A protein surface made largely of β-strands poses a mixed chemical problem. Its exposed backbone offers hydrogen bonds, while its side chains alternate between oily and charged, and a binder must displace water from all of these at once. Our target is a DUF402 domain-containing protein from Nocardia, and we start with an 83-residue minibinder that lays two of its own strands along the target's. All the structures and binding changes that follow are computed, not measured.

Target sequence: MERTVDNPRYHYIETWMLPELGLRATVYHLRPGHDRGQTYYLDIGDYGPCEAKKWRAESHYLHVVARPGQVPELVGIDELLTAHAAGHFDTERTHGAIARAAAVVDGIAGCGHDVDRWLASQGITLSWL

Starting binder: GEEEEEEDNVIEIDFEKGKVTIKKKSSSSSSKPALTLPLMLKGVSSSELDSKLDSGKLSKLSFKLLFEFNPDGEIDVQFFLPQ

## Candidate 1: E68I/N70F

On the binder's fourth strand, Glu68 rests against the target's Tyr12, while Asn70 has no steady partner. How does E68I/N70F change binding?

Prediction: It leaves binding about as is. Ile68 keeps the Tyr12 contact, Phe70 finds no partner, and the binder's Phe69 loses touch with the target's Tyr10. Extra hydrophobic surface apparently buys little here, so we keep the starting design.

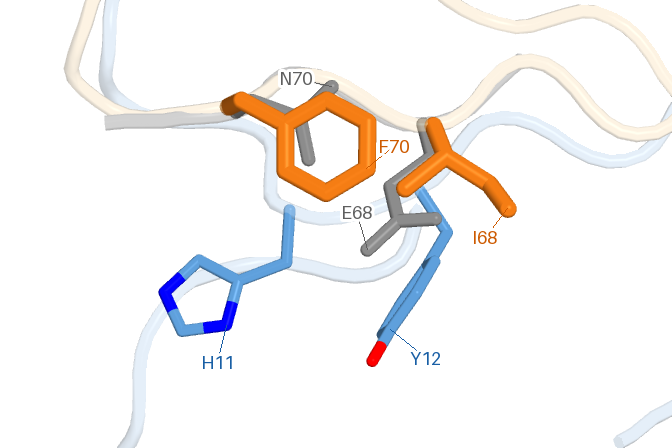
E68I/N70F near the target's His11 and Tyr12, with old side chains gray, new ones orange and target residues blue. These views use one predicted model apiece and draw its polar contacts as dashes; the text follows the consensus of the predictions, so the two can differ.

## Candidate 2: D50E/F67H

The binder's helical Asp50 forms a salt bridge with the target's Lys53. Phe67, on the fourth strand, meets the target's Ile13 through both backbone and side chain. Is D50E/F67H a stronger binder than the best design so far?

Prediction: No, far weaker. The salt bridge and backbone hydrogen bond survive, but His67 does not pack against Ile13. A polar ring probably suits that oily neighbor poorly, though D50E may contribute.

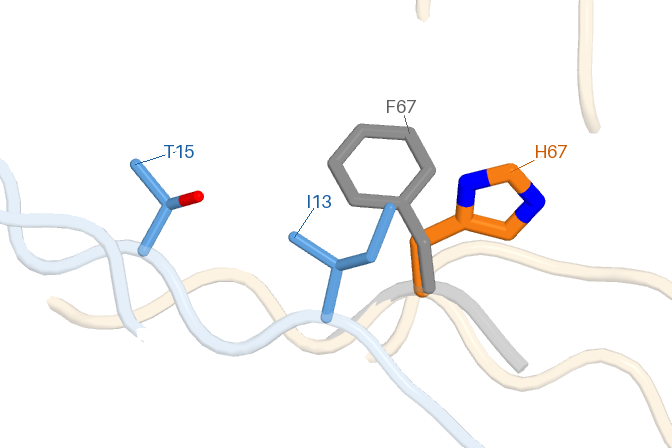
F67H beside the target's Ile13 and Thr15.

## Candidate 3: F15E/K23D

The binder's loop residue Phe15 lies against the target's Lys53 and Trp55, with a backbone hydrogen bond to Lys53. Lys23, on its second strand, sits near the target's like-charged Arg56. Does F15E/K23D lose affinity?

Prediction: Yes, a great deal. Glu15 keeps only the backbone bond, and Asp23 makes no steady contact. Losing the aromatic packing likely outweighs any relief from repulsion, or the few contacts gained elsewhere.

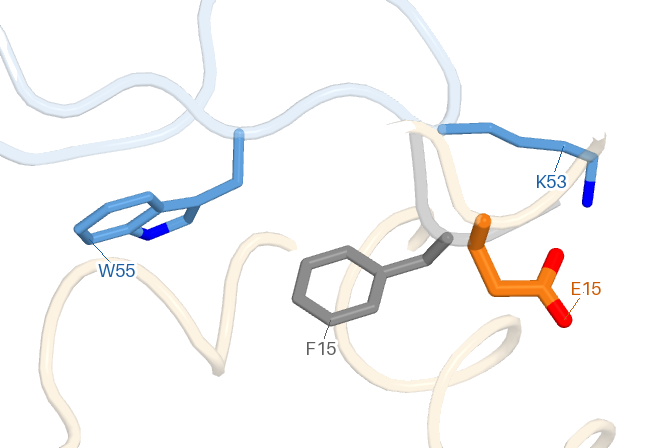
F15E beside the target's Lys53 and Trp55.

## Candidate 4: V10N/F15E

Val10, on the binder's first strand, touches the target's Arg56 and Glu58; Phe15 again starts against Lys53 and Trp55. If the binder carried V10N/F15E, would binding get stronger?

Prediction: No, it would weaken sharply. The model cannot place this binder reliably, so we have no contacts to read. Both F15E candidates fare badly, which casts suspicion on that edit without clearing V10N.

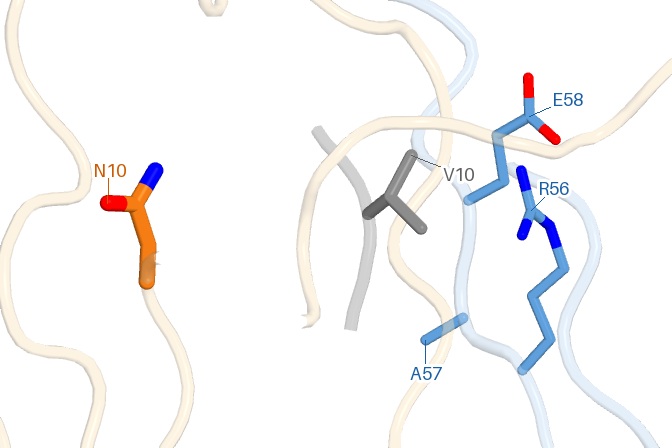
V10N, laid onto the earlier design's pose, near the target's Arg56, Ala57 and Glu58.

## Candidate 5: E5F/K25R

Glu5, in the binder's first helix, has no steady partner. Its loop residue Lys25 pairs with the target's Glu58 and hydrogen-bonds to Tyr61. Would switching to E5F/K25R improve our hit?

Prediction: Yes, an improvement. Phe5 packs against the target's Ile13, and its backbone bonds to Tyr28. Arg25 retains the salt bridge, lies against Tyr61, and hydrogen-bonds to both backbone and side chain of the target's Ser59. The binder's Glu2 also reaches the target's Pro8 and Arg9.

New hydrophobic burial and arginine's extra hydrogen-bond donors could both help. We carry both edits forward as the best design so far.

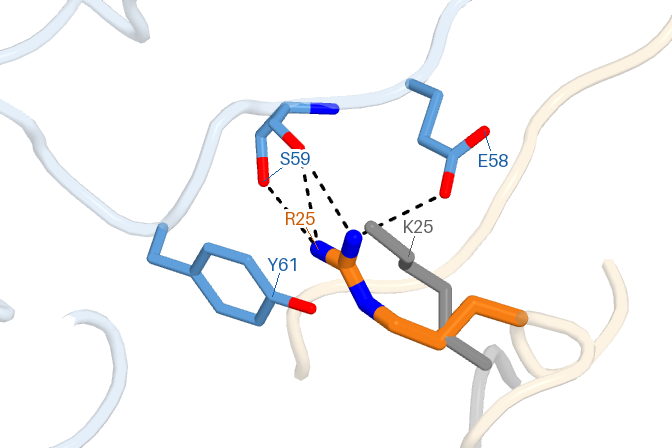
K25R beside the target's Glu58, Ser59 and Tyr61.

## Candidate 6: R25E/F63L

The binder's Arg25 engages the target's Glu58, Ser59 and Tyr61. Phe63, on the fourth strand, bridges the target's Met17 and Trp55. Is R25E/F63L an upgrade?

Prediction: No, a downgrade. Glu25 trades its network for a salt bridge with the target's Arg56. Leu63 keeps Trp55 and the backbone bond to Met17, but no longer packs against that methionine. Either loss could matter, as could the binder's Glu2 letting go.

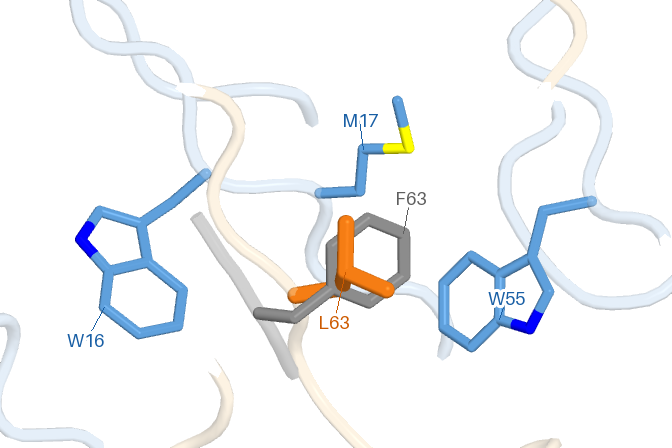
F63L beside the target's Trp16, Met17 and Trp55.

## Candidate 7: F5P/R25G

The binder's Phe5 contacts the target's Ile13 and Tyr28, while Arg25 holds Glu58, Ser59 and Tyr61. Briefly, what does F5P/R25G do to binding?

Prediction: It erodes binding. Pro5 only grazes the target's Tyr10 and Tyr28, Gly25 has no side chain to offer, and the binder's Glu2 contacts disappear. This supports the value of Phe5 and Arg25 together, without separating them.

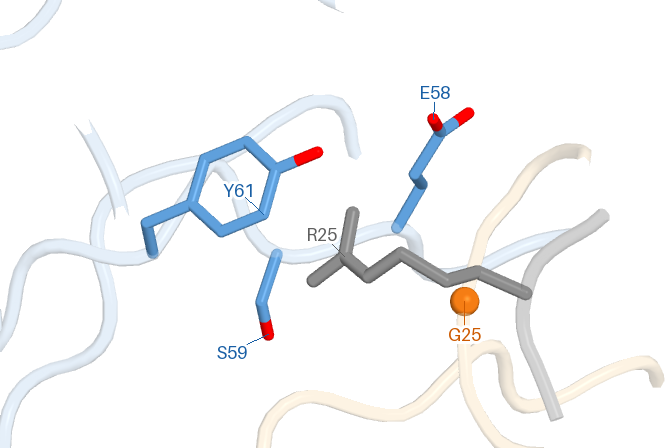
R25G beside the target's Glu58, Ser59 and Tyr61.

## Candidate 8: K60V/Q78D

The binder's loop residue Lys60 leans on the target's Glu20, and Gln78, on the fifth strand, has no steady contact. Does K60V/Q78D bind more strongly than the best design so far?

Prediction: Yes, more strongly. Val60 still touches Glu20, and Asp78 remains unengaged. Nearby, the binder's Leu58 gains a backbone hydrogen bond to the target's Trp55, and Ser62 settles against Trp16. The loop may sit better, but the edited residues' own contacts do not explain the gain. Both edits join the best design so far.

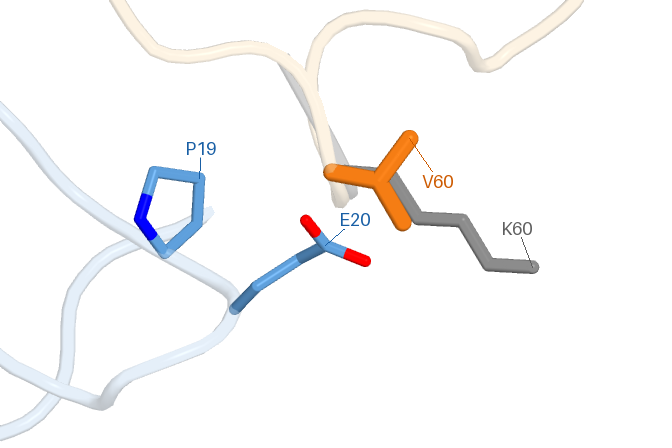
K60V beside the target's Pro19 and Glu20.

## Candidate 9: L65T/F67N

On the binder's fourth strand, Leu65 and Phe67 pair through their backbones with the target's Thr15 and Ile13, and Phe67 also packs against Ile13. Does L65T/F67N give up affinity?

Prediction: Yes, much of it. No dependable bound arrangement emerges. Making two hydrophobic positions smaller and more polar plausibly undermines the strand pairing or the binder's own fold.

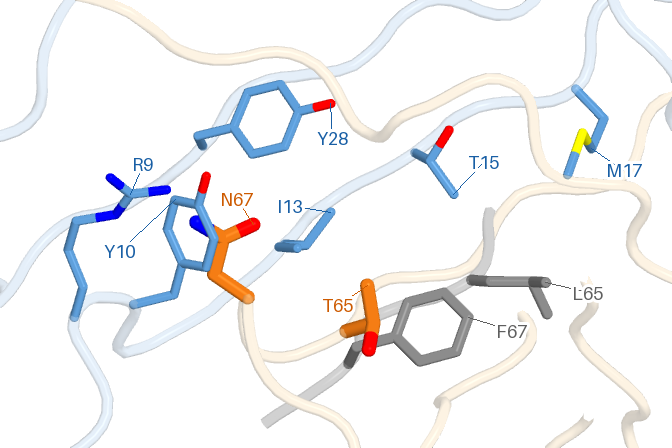
L65T/F67N, laid onto the earlier design's pose, near the target's Ile13, Thr15 and Met17.

## Candidate 10: E3D/N70R

Glu3, in the binder's first helix, has no steady partner, and Asn70 just brushes the target's Pro8 and Arg31. With E3D/N70R, would binding get stronger?

Prediction: No, it would stay about the same. Asp3 is unengaged, and Arg70 brushes the same two residues. Both positions seem peripheral, consistent with the earlier tolerance of Phe70. We adopt neither edit.

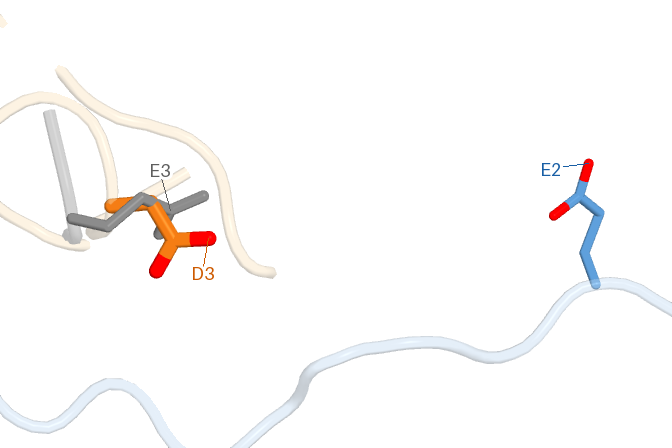
E3D near the target's Glu2.

## Candidate 11: D54E/L65I

Asp54, in the binder's second helix, only skims the target's Lys53, while Leu65 makes its backbone bond with Thr15. Would moving to D54E/L65I improve our hit?

Prediction: No, it's a lateral change. Glu54 has no steady contact, and Ile65 preserves the backbone bond. Isoleucine is hydrophobic and comfortable in strands, so it probably does leucine's job. The best design so far stands.

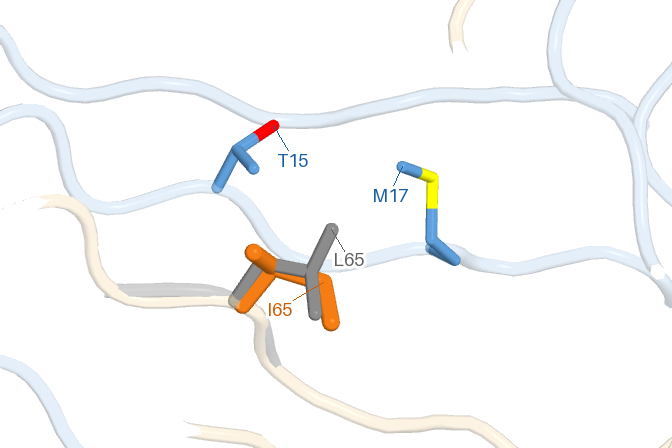
L65I beside the target's Thr15 and Met17.

## Candidate 12: E2Y/F15Q

The binder's helical Glu2 now lies along the target's Pro8, Arg9 and Tyr10, hydrogen-bonding to the backbone of the last two. Phe15 covers Lys53 and Trp55. Is E2Y/F15Q an upgrade?

Prediction: No, a large downgrade. Tyr2 touches only Pro8, and Gln15 keeps Lys53 but misses Trp55. Neutral glutamine, like glutamate, accompanies a steep predicted loss, suggesting that the missing ring matters beyond charge. Glu2's lost hydrogen bonds may add to it.

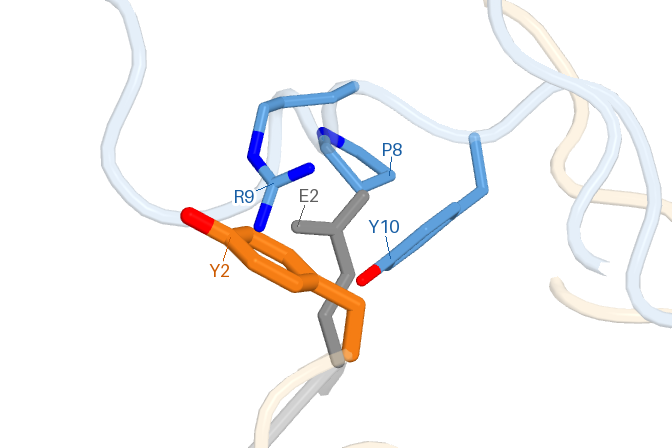
E2Y beside the target's Pro8, Arg9 and Tyr10.

## Candidate 13: S59L/L61I

In the loop before the binder's fourth strand, Ser59 rests on the target's Pro49, and Leu61 lightly touches Met17 and Pro19. How, in short, does S59L/L61I affect binding?

Prediction: It erodes binding. Both new residues keep the same partners, but the binder's Leu58 loses its hydrogen bond to the target's Trp55, and Ser62 leaves Trp16. These contacts arrived with candidate 8, so the loop's shape may matter more than its oiliness.

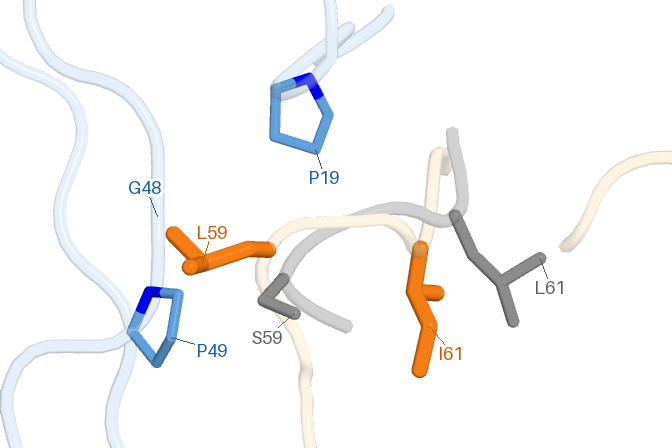
S59L/L61I near the target's Pro19, Gly48 and Pro49.

## Candidate 14: D14E/D50E

Asp14, on the binder's first strand, packs against the target's Lys54, and Asp50 pairs with Lys53. Is D14E/D50E stronger than the best design so far?

Prediction: No, weaker. Both contacts persist, but the binder shifts. Its Asn9 gains the target's Ser59 and Tyr61, while its Glu2 loses Tyr10 and its Phe5 loses Ile13. One extra methylene on each acid may be enough to disturb the fit.

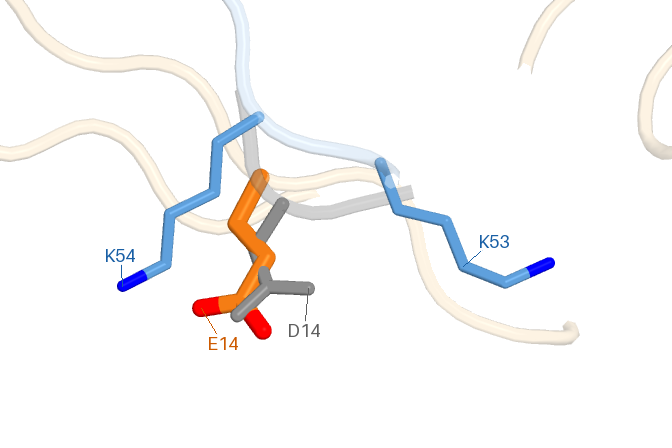
D14E beside the target's Lys53 and Lys54.

## Candidate 15: S62R/F67Q

The binder's loop residue Ser62 touches the target's Trp16, and Phe67 holds Ile13. Does S62R/F67Q cost affinity?

Prediction: Yes, heavily. Arg62 forms a salt bridge with the target's Glu14 and packs against Trp16 and Leu129, but Gln67 loses all steady contact. Every polar replacement of Phe67 has come with a large predicted loss, although Arg62 may share the blame here.

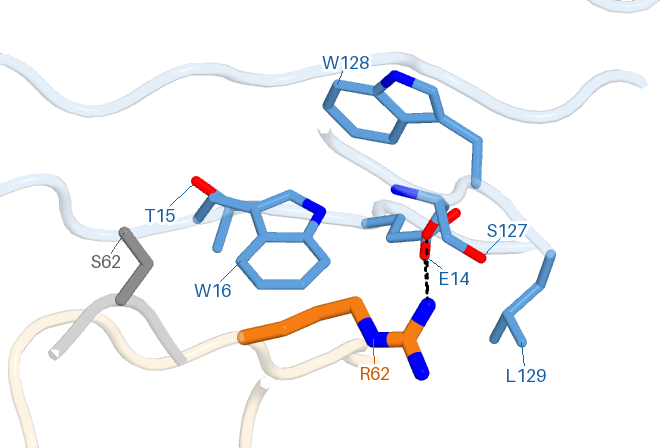
S62R, with the old binder laid onto the new pose, near the target's Glu14, Trp16 and Leu129.

## Candidate 16: S62R/K64Q

The binder's Ser62 and fourth-strand Lys64 both touch the target's Trp16, and Lys64 forms a salt bridge with Glu14. Would carrying S62R/K64Q strengthen binding?

Prediction: No, it would weaken greatly. Gln64 keeps Trp16 but loses Glu14. Arg62 now reaches the target's Leu18, Glu20 and Ile124, while the binder's Leu58 loses its bond to Trp55. The lost charge pair is one likely cause; the bulky arginine, present in two poor candidates, is another.

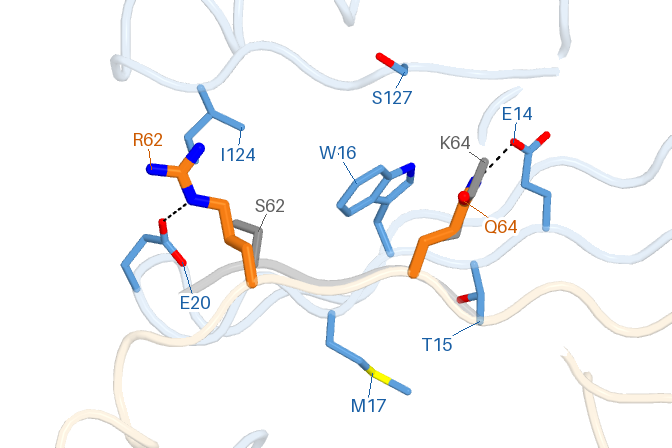
S62R/K64Q near the target's Glu14, Trp16, Glu20 and Ile124.

## Candidate 17: E6Q/F63E

The binder's helical Glu6 packs against and hydrogen-bonds to the target's Tyr10. Phe63 spans Met17 and Trp55, with a backbone bond to Met17. Would adopting E6Q/F63E improve our hit?

Prediction: No, a major setback. The binder moves, Gln6 has no steady partner, and Glu63 merely grazes the target's Trp16. A charge probably fits this hydrophobic spot even less well than leucine does, though E6Q may also hurt.

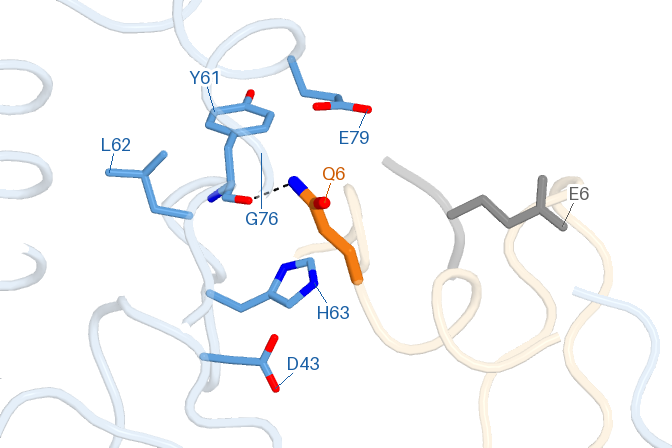
E6Q, with the old binder laid onto the new pose, near the target's Asp43, Tyr61, His63 and Glu79.

## Candidate 18: E68L/P71Y

The binder's Glu68 rests against the target's Tyr12, and Pro71, in the following loop, skims Asp6 and Arg31. Is E68L/P71Y an upgrade?

Prediction: No, a steep downgrade. Tyr71 packs against the target's Pro8 and Arg9 and bonds to Arg9's backbone. However, Leu68 makes only glancing contacts, and the binder's Phe69 loses a backbone bond to the target's Arg31. Since Ile68 was tolerated, removing the proline may distort the strand's end, but neither edit is isolated.

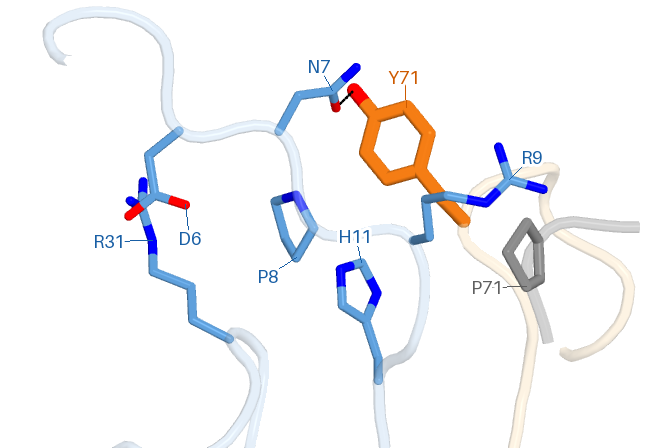
P71Y near the target's Asp6, Pro8, Arg9 and Arg31.

## What this target wants

The best design overall is candidate 8, carrying E5F/K25R/K60V/Q78D. It is predicted to bind better than the start, with a confidently modelled interface.

Final binder: GEEEFEEDNVIEIDFEKGKVTIKKRSSSSSSKPALTLPLMLKGVSSSELDSKLDSGKLSVLSFKLLFEFNPDGEIDVDFFLPQ

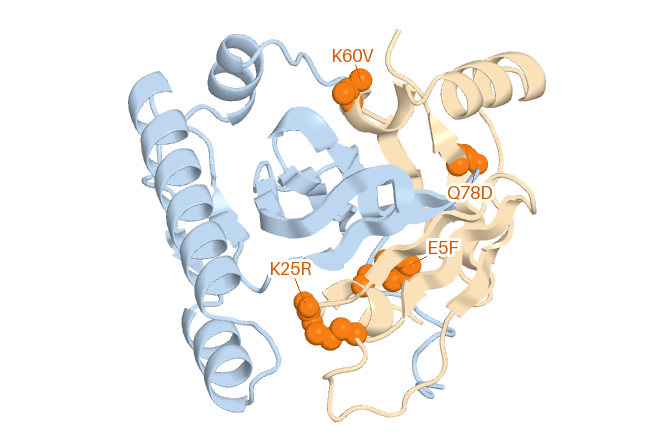
The final complex, with the target pale blue, the binder pale orange and side chains that differ from the start as orange spheres.

The predictions favor two paired strands: binder residues 11–15 along the target's 53–57, and 63–69 along its 11–17. They favor phenylalanine at binder positions 15 and 63, both against the target's Trp55, and at 67, against Ile13. Position 65 accepts leucine or isoleucine.

Around this core, the favored binder has Phe5 on the target's Ile13, Arg25 at Glu58 and Ser59, Lys64 at Glu14, and Glu2 and Glu6 near Tyr10. Its Val60 loop stays seated against the target's Trp55 and Trp16. Binder positions 3, 54 and 70 appear forgiving.

The predictions argue against polar replacements for Phe15, Phe63 or Phe67, arginine at 62, longer acids at 14 and 50, and disturbing Ser59, Leu61 or Pro71 in the binder's loops. Because the edits come in pairs, these warnings are inferences, firmest at 15 and 67, where several candidates agree.